Scientist: The target is a recombinase from Bacillota, possibly just one domain of it, and the binder is a 72-residue minibinder.

Target sequence: MYFKEPFDKEKIEKQHEELLNIFKEDLSNLSDKTIKKHVQNVDFFINEYLLNRNNANYEEVNNEVDLFFRDFFIRKCMWSSPNSIKETAASFKKFYKSMMNHDKFKKDDYKCLCDTIKDEMKSWQESCDYYDSGKPNWDPFKF

Starting design: DLEARIRARARRAAASGEEIDEQILDRLASEVVASYLGGDDFQMDDEPIEALYFSLWDASYDQLAADIEELR

The predicted pose of the binder on its target:
Amino acid sequence: MYFKEPFDKEKIEKQHEELLNIFKEDLSNLSDKTIKKHVQNVDFFINEYLLNRNNANYEEVNNEVDLFFRDFFIRKCMWSSPNSIKETAASFKKFYKSMMNHDKFKKDDYKCLCDTIKDEMKSWQESCDYYDSGKPNWDPFKF
Amino acid sequence: DLEARIRARARRAAASGEEIDEQILDRLASEVVASYLGGDDFQMDDEPIEALYFSLWDASYDQLAADIEELR
């Protein structure tokens, strides 16, 4: 869902807070440090990128994830790396599987997400490596 | 060789007083998983590989924290 009105943003912000609590509970068999890492990775995506930058809720992942990893994450996160792209994508799969299991995300959309991550991971990591090289003319869509 | 790499990082962190840098743990865990699988890299495309990565990440955090405390 994409939105234009300020009260819609506040409503979606509350929705996302509730979803992150559900996600955290689904991970209760993991260590606190691992849970925190997964939640932080997802929180950054659904709130900083989808909500604040793109006026979207969590459901729009398949429209936004490619540009997120190929461009936004690399440019905006000083700590981004090929390894952190891999780790963060793993957190997204866990979150959207949790959402699917709670009837909050469609099975076909979850399969689409997993396929996108598999198909595009090399391109995302190559974009990151080029950006980090300091070479001129970085173009995230050439990878 | 992982213990030696963690110890070297602990010496730097103890000397500098910096917080634990999770990017270092991300890299160490990734290198160990890649080596275990016989390569320089790997994909997190099934649940056992993901579980191995995060298990190593978590254990490396605990070892790094313990080594920093010992070296203070």

What is the site like?

Colleague: It is mostly helical and rich in lysine. One stretch of the target carries Lys33, Lys36 and Lys37, and another Lys86, Glu87, Lys93 and Lys97, with Ser31 and Trp79 in loops. The binder meets it with helices 2 and 3 and the loop between them. All structures and binding changes here are computed, with no measurement to confirm them.

Scientist: What does the first step, F42M/D62K, do?

Colleague: It ranks far better and becomes the current lead. The binder's loop residue 42 keeps its backbone hydrogen bond to the target's Lys86. In helix 3, Lys62 gives up aspartate's salt bridge to the target's Lys33, which pairs with binder Glu22 instead. This step alone can't separate the two mutations.

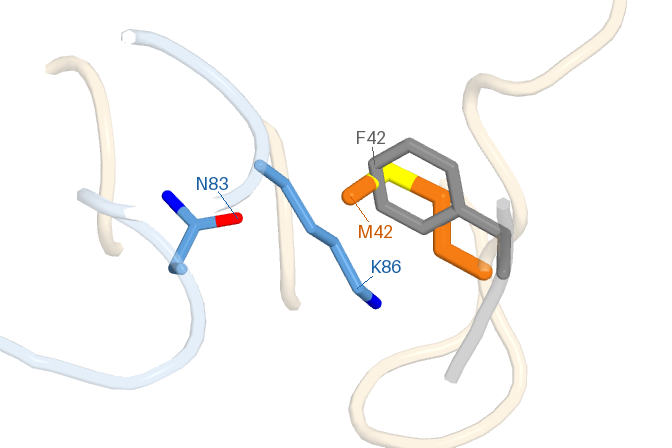
F42M beside the target's Asn83 and Lys86, with the old side chain gray, the new one orange and target residues blue. In every panel, a dashed line is a polar contact in that particular model; the text goes by what most predictions agree on, which may be fewer bonds.

Scientist: And reversing just one, with M42F?

Colleague: Predicted binding is far weaker, and the binder's placement becomes uncertain. So Met42 matters, and it stays. Its backbone bond to Lys86 can't explain why, since phenylalanine makes that bond in the starting design. Perhaps a flexible side chain fits the loop better.

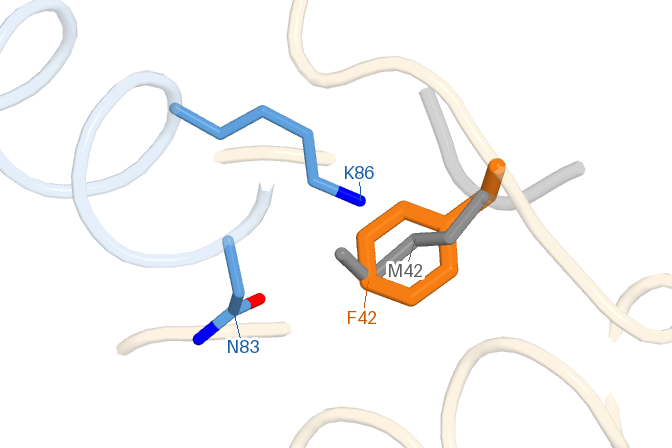
M42F near the target's Asn83 and Lys86.

Scientist: What about F54M/D58S in helix 3?

Colleague: It comes out far behind in the prediction, with no reliable docking. In the lead, Phe54 rests against the target's Lys37, His38, Glu87 and Ala90, while Asp58 hydrogen-bonds to its Ser31 and Thr34. Either change could be responsible.

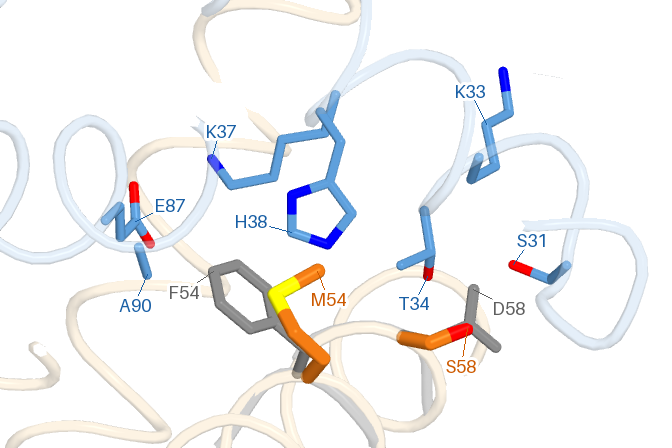
F54M/D58S laid onto the earlier design's pose, near the target's Ser31, Thr34, His38 and Glu87.

Scientist: How does M42Q/W57Q fare?

Colleague: It is a far poorer predicted binder. Gln42 loses the bond to Lys86. Helix 3's Trp57 lies against the target's Lys33 and Lys37, whereas Gln57 only hydrogen-bonds to Lys33. A broad ring suits lysine's long carbon chain, but the loss could come from either position.

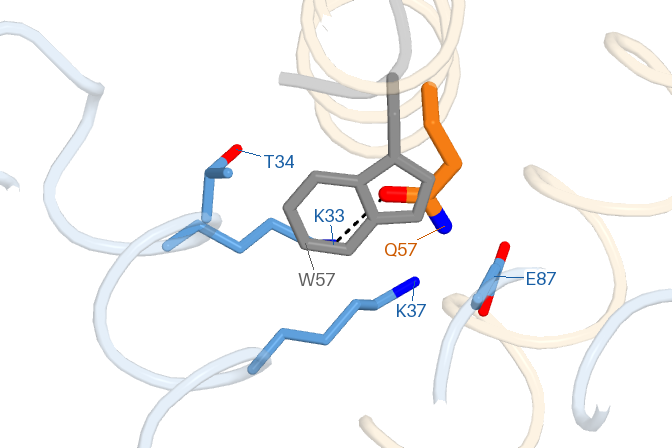
W57Q beside the target's Lys33 and Lys37.

Scientist: And F54L alone?

Colleague: That ranks far worse, and the complex can't be modelled with confidence. Phe54 bridges both stretches of the site, and I infer that the smaller, branched leucine can't replace those contacts. Being hydrophobic isn't enough here.

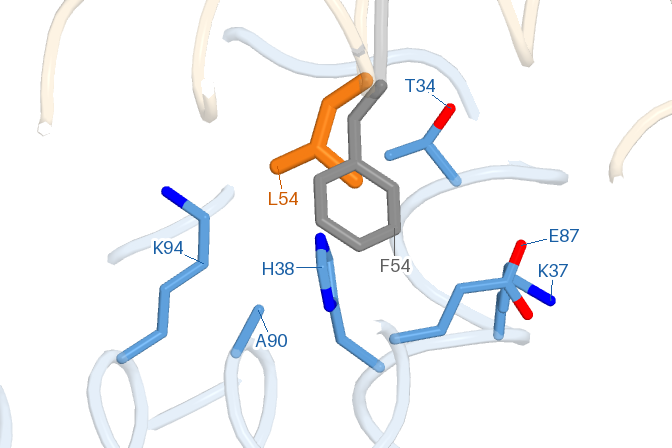
F54L laid onto the earlier design's pose, among the target's Lys37, His38, Glu87 and Ala90.

Scientist: What happens with E47L?

Colleague: Predicted binding is much weaker. Glu47, early in helix 3, forms a salt bridge with the target's Lys97, which leucine merely grazes. Binder Phe54 also loses contact with Glu87. The charge pair probably secures this end of the helix.

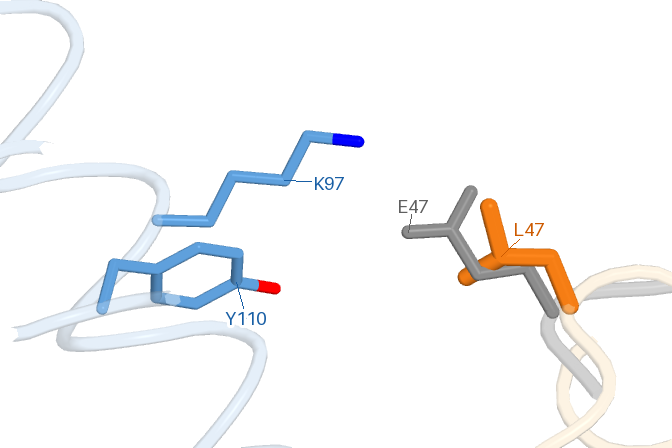
E47L with the target's Lys97 and Tyr110.

Scientist: And swapping two acids for amides, D26Q/D45Q?

Colleague: The variant falls far behind in the prediction. Helix 2 trades Asp26's salt bridge with the target's Lys37 for a hydrogen bond to its Gln40. In the loop, Asp45 only brushes target Lys93 and Lys118, while Gln45 bonds to the backbone of Ile117. Losing negative charge may outweigh both new bonds and the relief of Asp26's repulsion with Glu87.

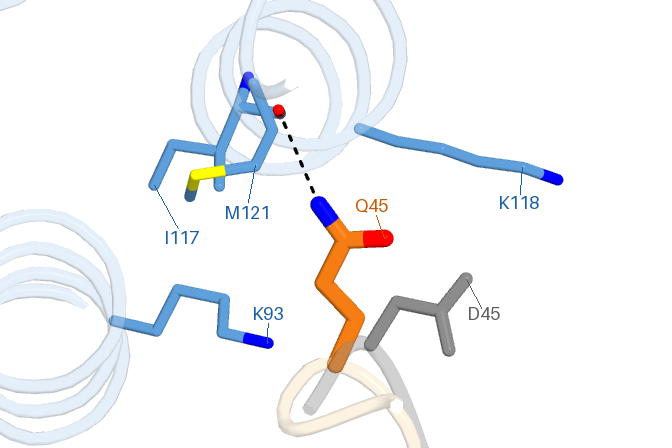
D45Q near the target's Lys93, Ile117 and Lys118.

Scientist: What about E22L/Q23M in helix 2?

Colleague: It ranks far worse, with no trustworthy binding arrangement. The lead's Glu22 pairs with the target's Lys33 and Lys36, and Gln23 leans on its Trp79. Both polar side chains go at once, so neither can be singled out.

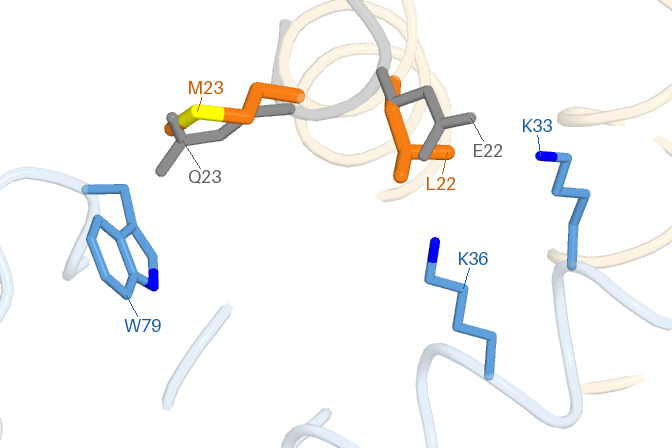
E22L/Q23M with the target's Lys33, Lys36 and Trp79.

Scientist: And E47I/W57M?

Colleague: This is a much poorer predicted binder, and its position is uncertain. It removes the acid that pairs with Lys97 and the ring covering Lys33 and Lys37. Given E47L, the first loss might be enough.

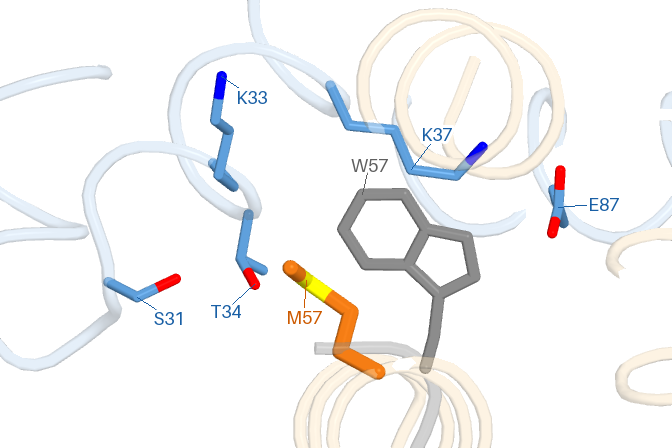
W57M laid onto the earlier design's pose, by the target's Lys33 and Lys37.

Scientist: What does K62D do?

Colleague: It ranks better and becomes the current lead. Lys62 hardly reaches the target's Ser31, whereas Asp62 forms a salt bridge with Lys33. Binder Asp58 joins it as Glu22 lets go. An acid seems to suit this positive patch, and since only F42M now differs from the start, that mutation accounts for the first gain.

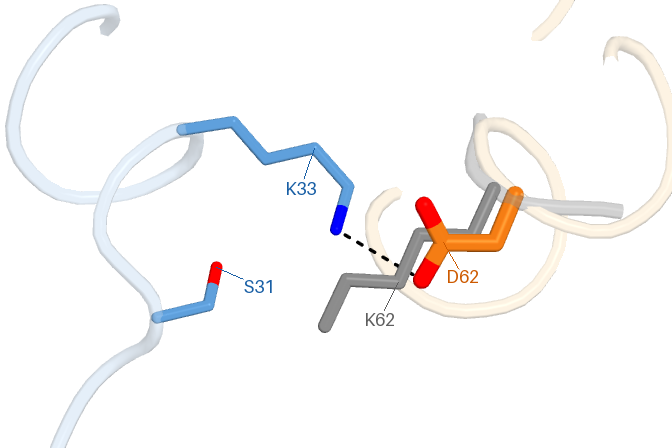
K62D beside the target's Ser31 and Lys33.

Scientist: How about R27W/Y53N?

Colleague: Predicted binding is far weaker, and no dependable complex emerges. Helix 2's Arg27 lies against the target's Trp79, and helix 3's Tyr53 hydrogen-bonds to its Asn83 and Glu87. Asparagine is probably too short to do the same, though the bulky Trp27 may also contribute.

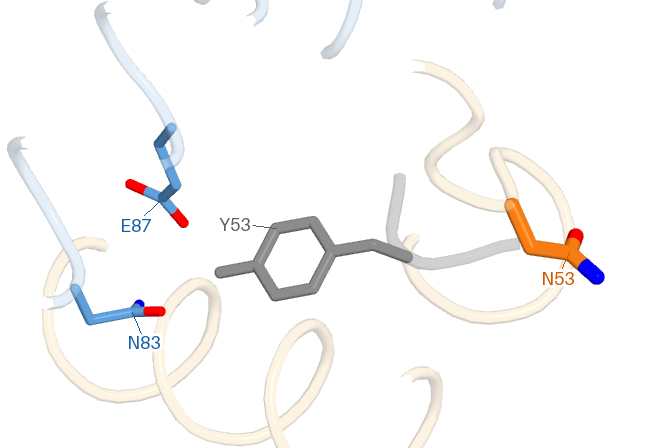
Y53N laid onto the earlier design's pose, near the target's Asn83 and Glu87.

Scientist: And W57Y/D62R?

Colleague: It comes out well behind in the prediction, by a large margin. Tyr57 keeps tryptophan's contacts with Lys33 and Lys37 but loses the target's Thr34. Arg62 finds no lasting partner, and both Asp62's and Asp58's salt bridges to Lys33 disappear. That fits a preference for acid at 62, but the smaller ring may cost something too.

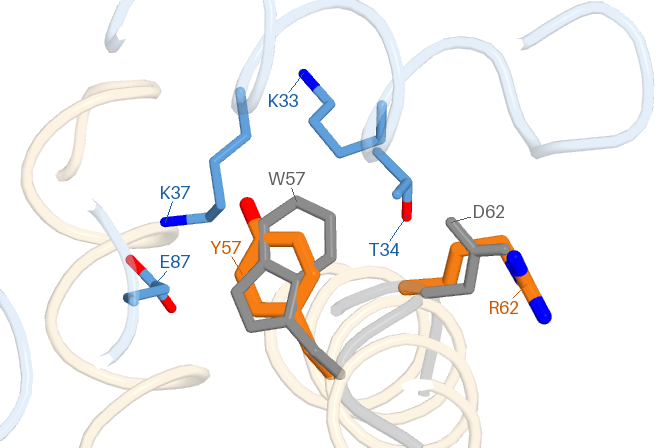
W57Y/D62R with the target's Lys33, Thr34 and Lys37.

Scientist: What about P48A/I49D, early in helix 3?

Colleague: It is a better predicted binder, and both mutations enter the current lead. Neither position touches the target consistently, before or after, and binder Met44 even loses contacts with Glu87 and Lys93, so contacts don't explain the gain. An effect on the helix or the added negative charge is possible.

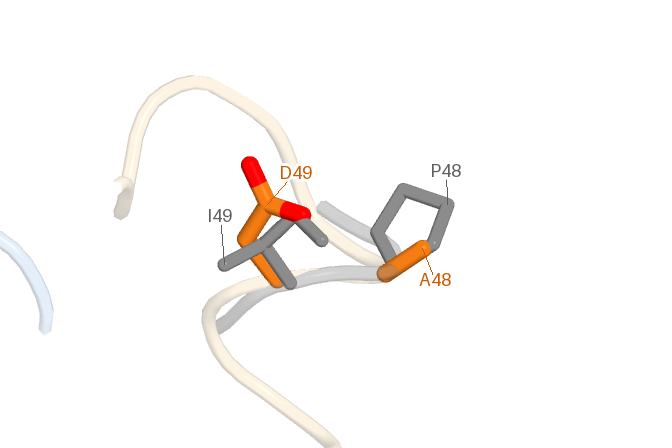
P48A/I49D, with no target residue close enough to be drawn.

Scientist: And reversing a charge with E22R?

Colleague: It ranks about the same, so Glu22 stays. A salt bridge with the target's Lys36 gives way to two neighbouring positive charges, which suggests that this pairing contributes little in the current lead.

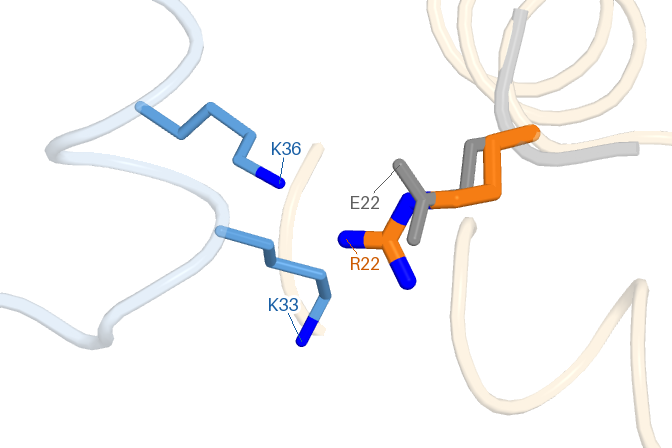
E22R near the target's Lys33 and Lys36.

Scientist: How does D58E/D62Q compare?

Colleague: Predicted binding is weaker. Glu58 keeps the hydrogen bonds to Ser31 and Thr34, but neither new residue forms a salt bridge with Lys33. Glu22 picks that lysine up, apparently without making good the loss.

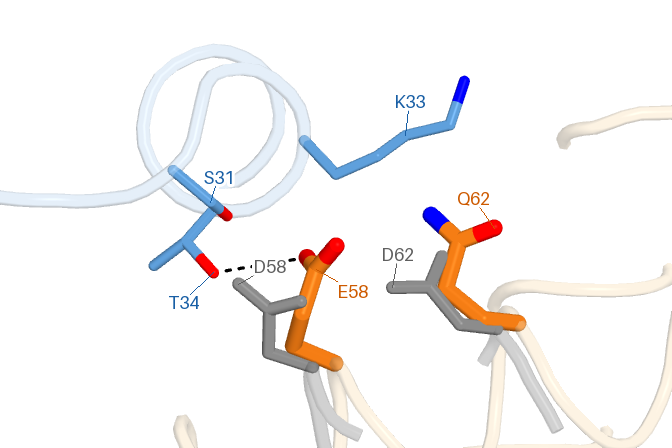
D58E/D62Q with the target's Ser31, Lys33 and Thr34.

Scientist: And E22D/F54E?

Colleague: It comes out roughly level in the prediction, and the lead is unchanged. Asp22 still pairs with Lys36. Glu54 replaces the ring's contacts by touching the target's Leu30 and Thr34, hydrogen-bonding to His38 and forming a salt bridge with Lys94. Those polar bonds, which leucine can't make, may compensate for the ring.

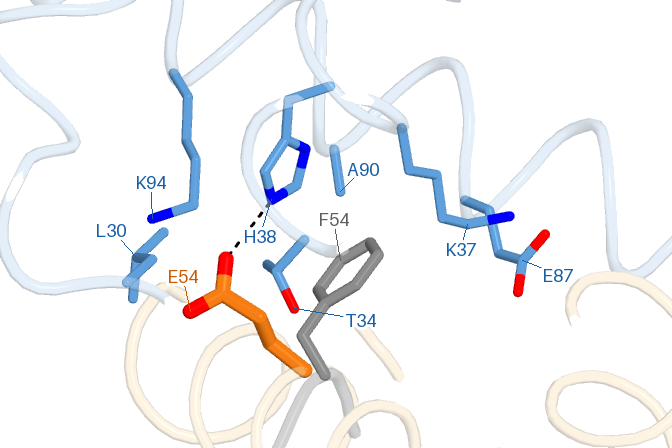
F54E among the target's Leu30, Thr34, His38 and Lys94.

Scientist: What about D58T?

Colleague: It ranks worse and isn't kept. Threonine retains the hydrogen bonds to Ser31 and Thr34 but loses the Lys33 salt bridge, and binder Trp57 slips off Thr34. Since Glu58 also misses that bridge, aspartate's length and charge probably both count.

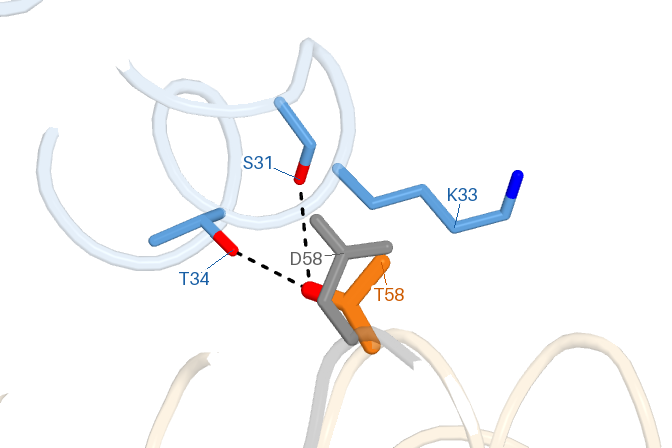
D58T beside the target's Ser31, Lys33 and Thr34.

Scientist: Which design is best overall?

Colleague: The one carrying F42M/P48A/I49D. It ranks far better than the start, and its interface is predicted with confidence.

Final design: DLEARIRARARRAAASGEEIDEQILDRLASEVVASYLGGDDMQMDDEADEALYFSLWDASYDQLAADIEELR

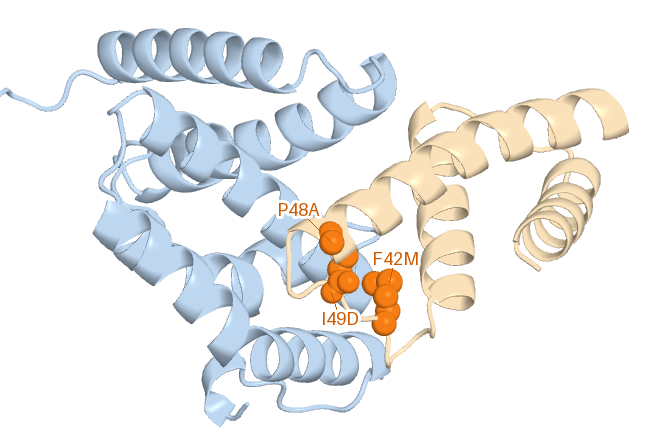
The whole final complex, with the target pale blue, the binder pale orange and side chains that differ from the start as orange spheres.

Scientist: So what does this target want from a binder?

Colleague: The predictions favor acids facing its lysines: Glu47 for Lys97, and Asp58 and Asp62 for Lys33. Asp26 and Glu50 also pair with Lys37 and Lys93, though neither is tested alone. They favor methionine at loop position 42, and Ala48 with Asp49 as a pair.

Helix 3 supplies the aromatic contacts, with Tyr53 against Glu87, Phe54 between the two stretches and Trp57 along Lys33 and Lys37. The evidence for Tyr53 and Trp57 comes only from paired mutations. Glutamate looks like an alternative at 54, at least alongside E22D, and position 22 tolerates either charge.

The predictions argue against phenylalanine at 42, leucine at 47 or 54, threonine at 58 and a positive charge at 62.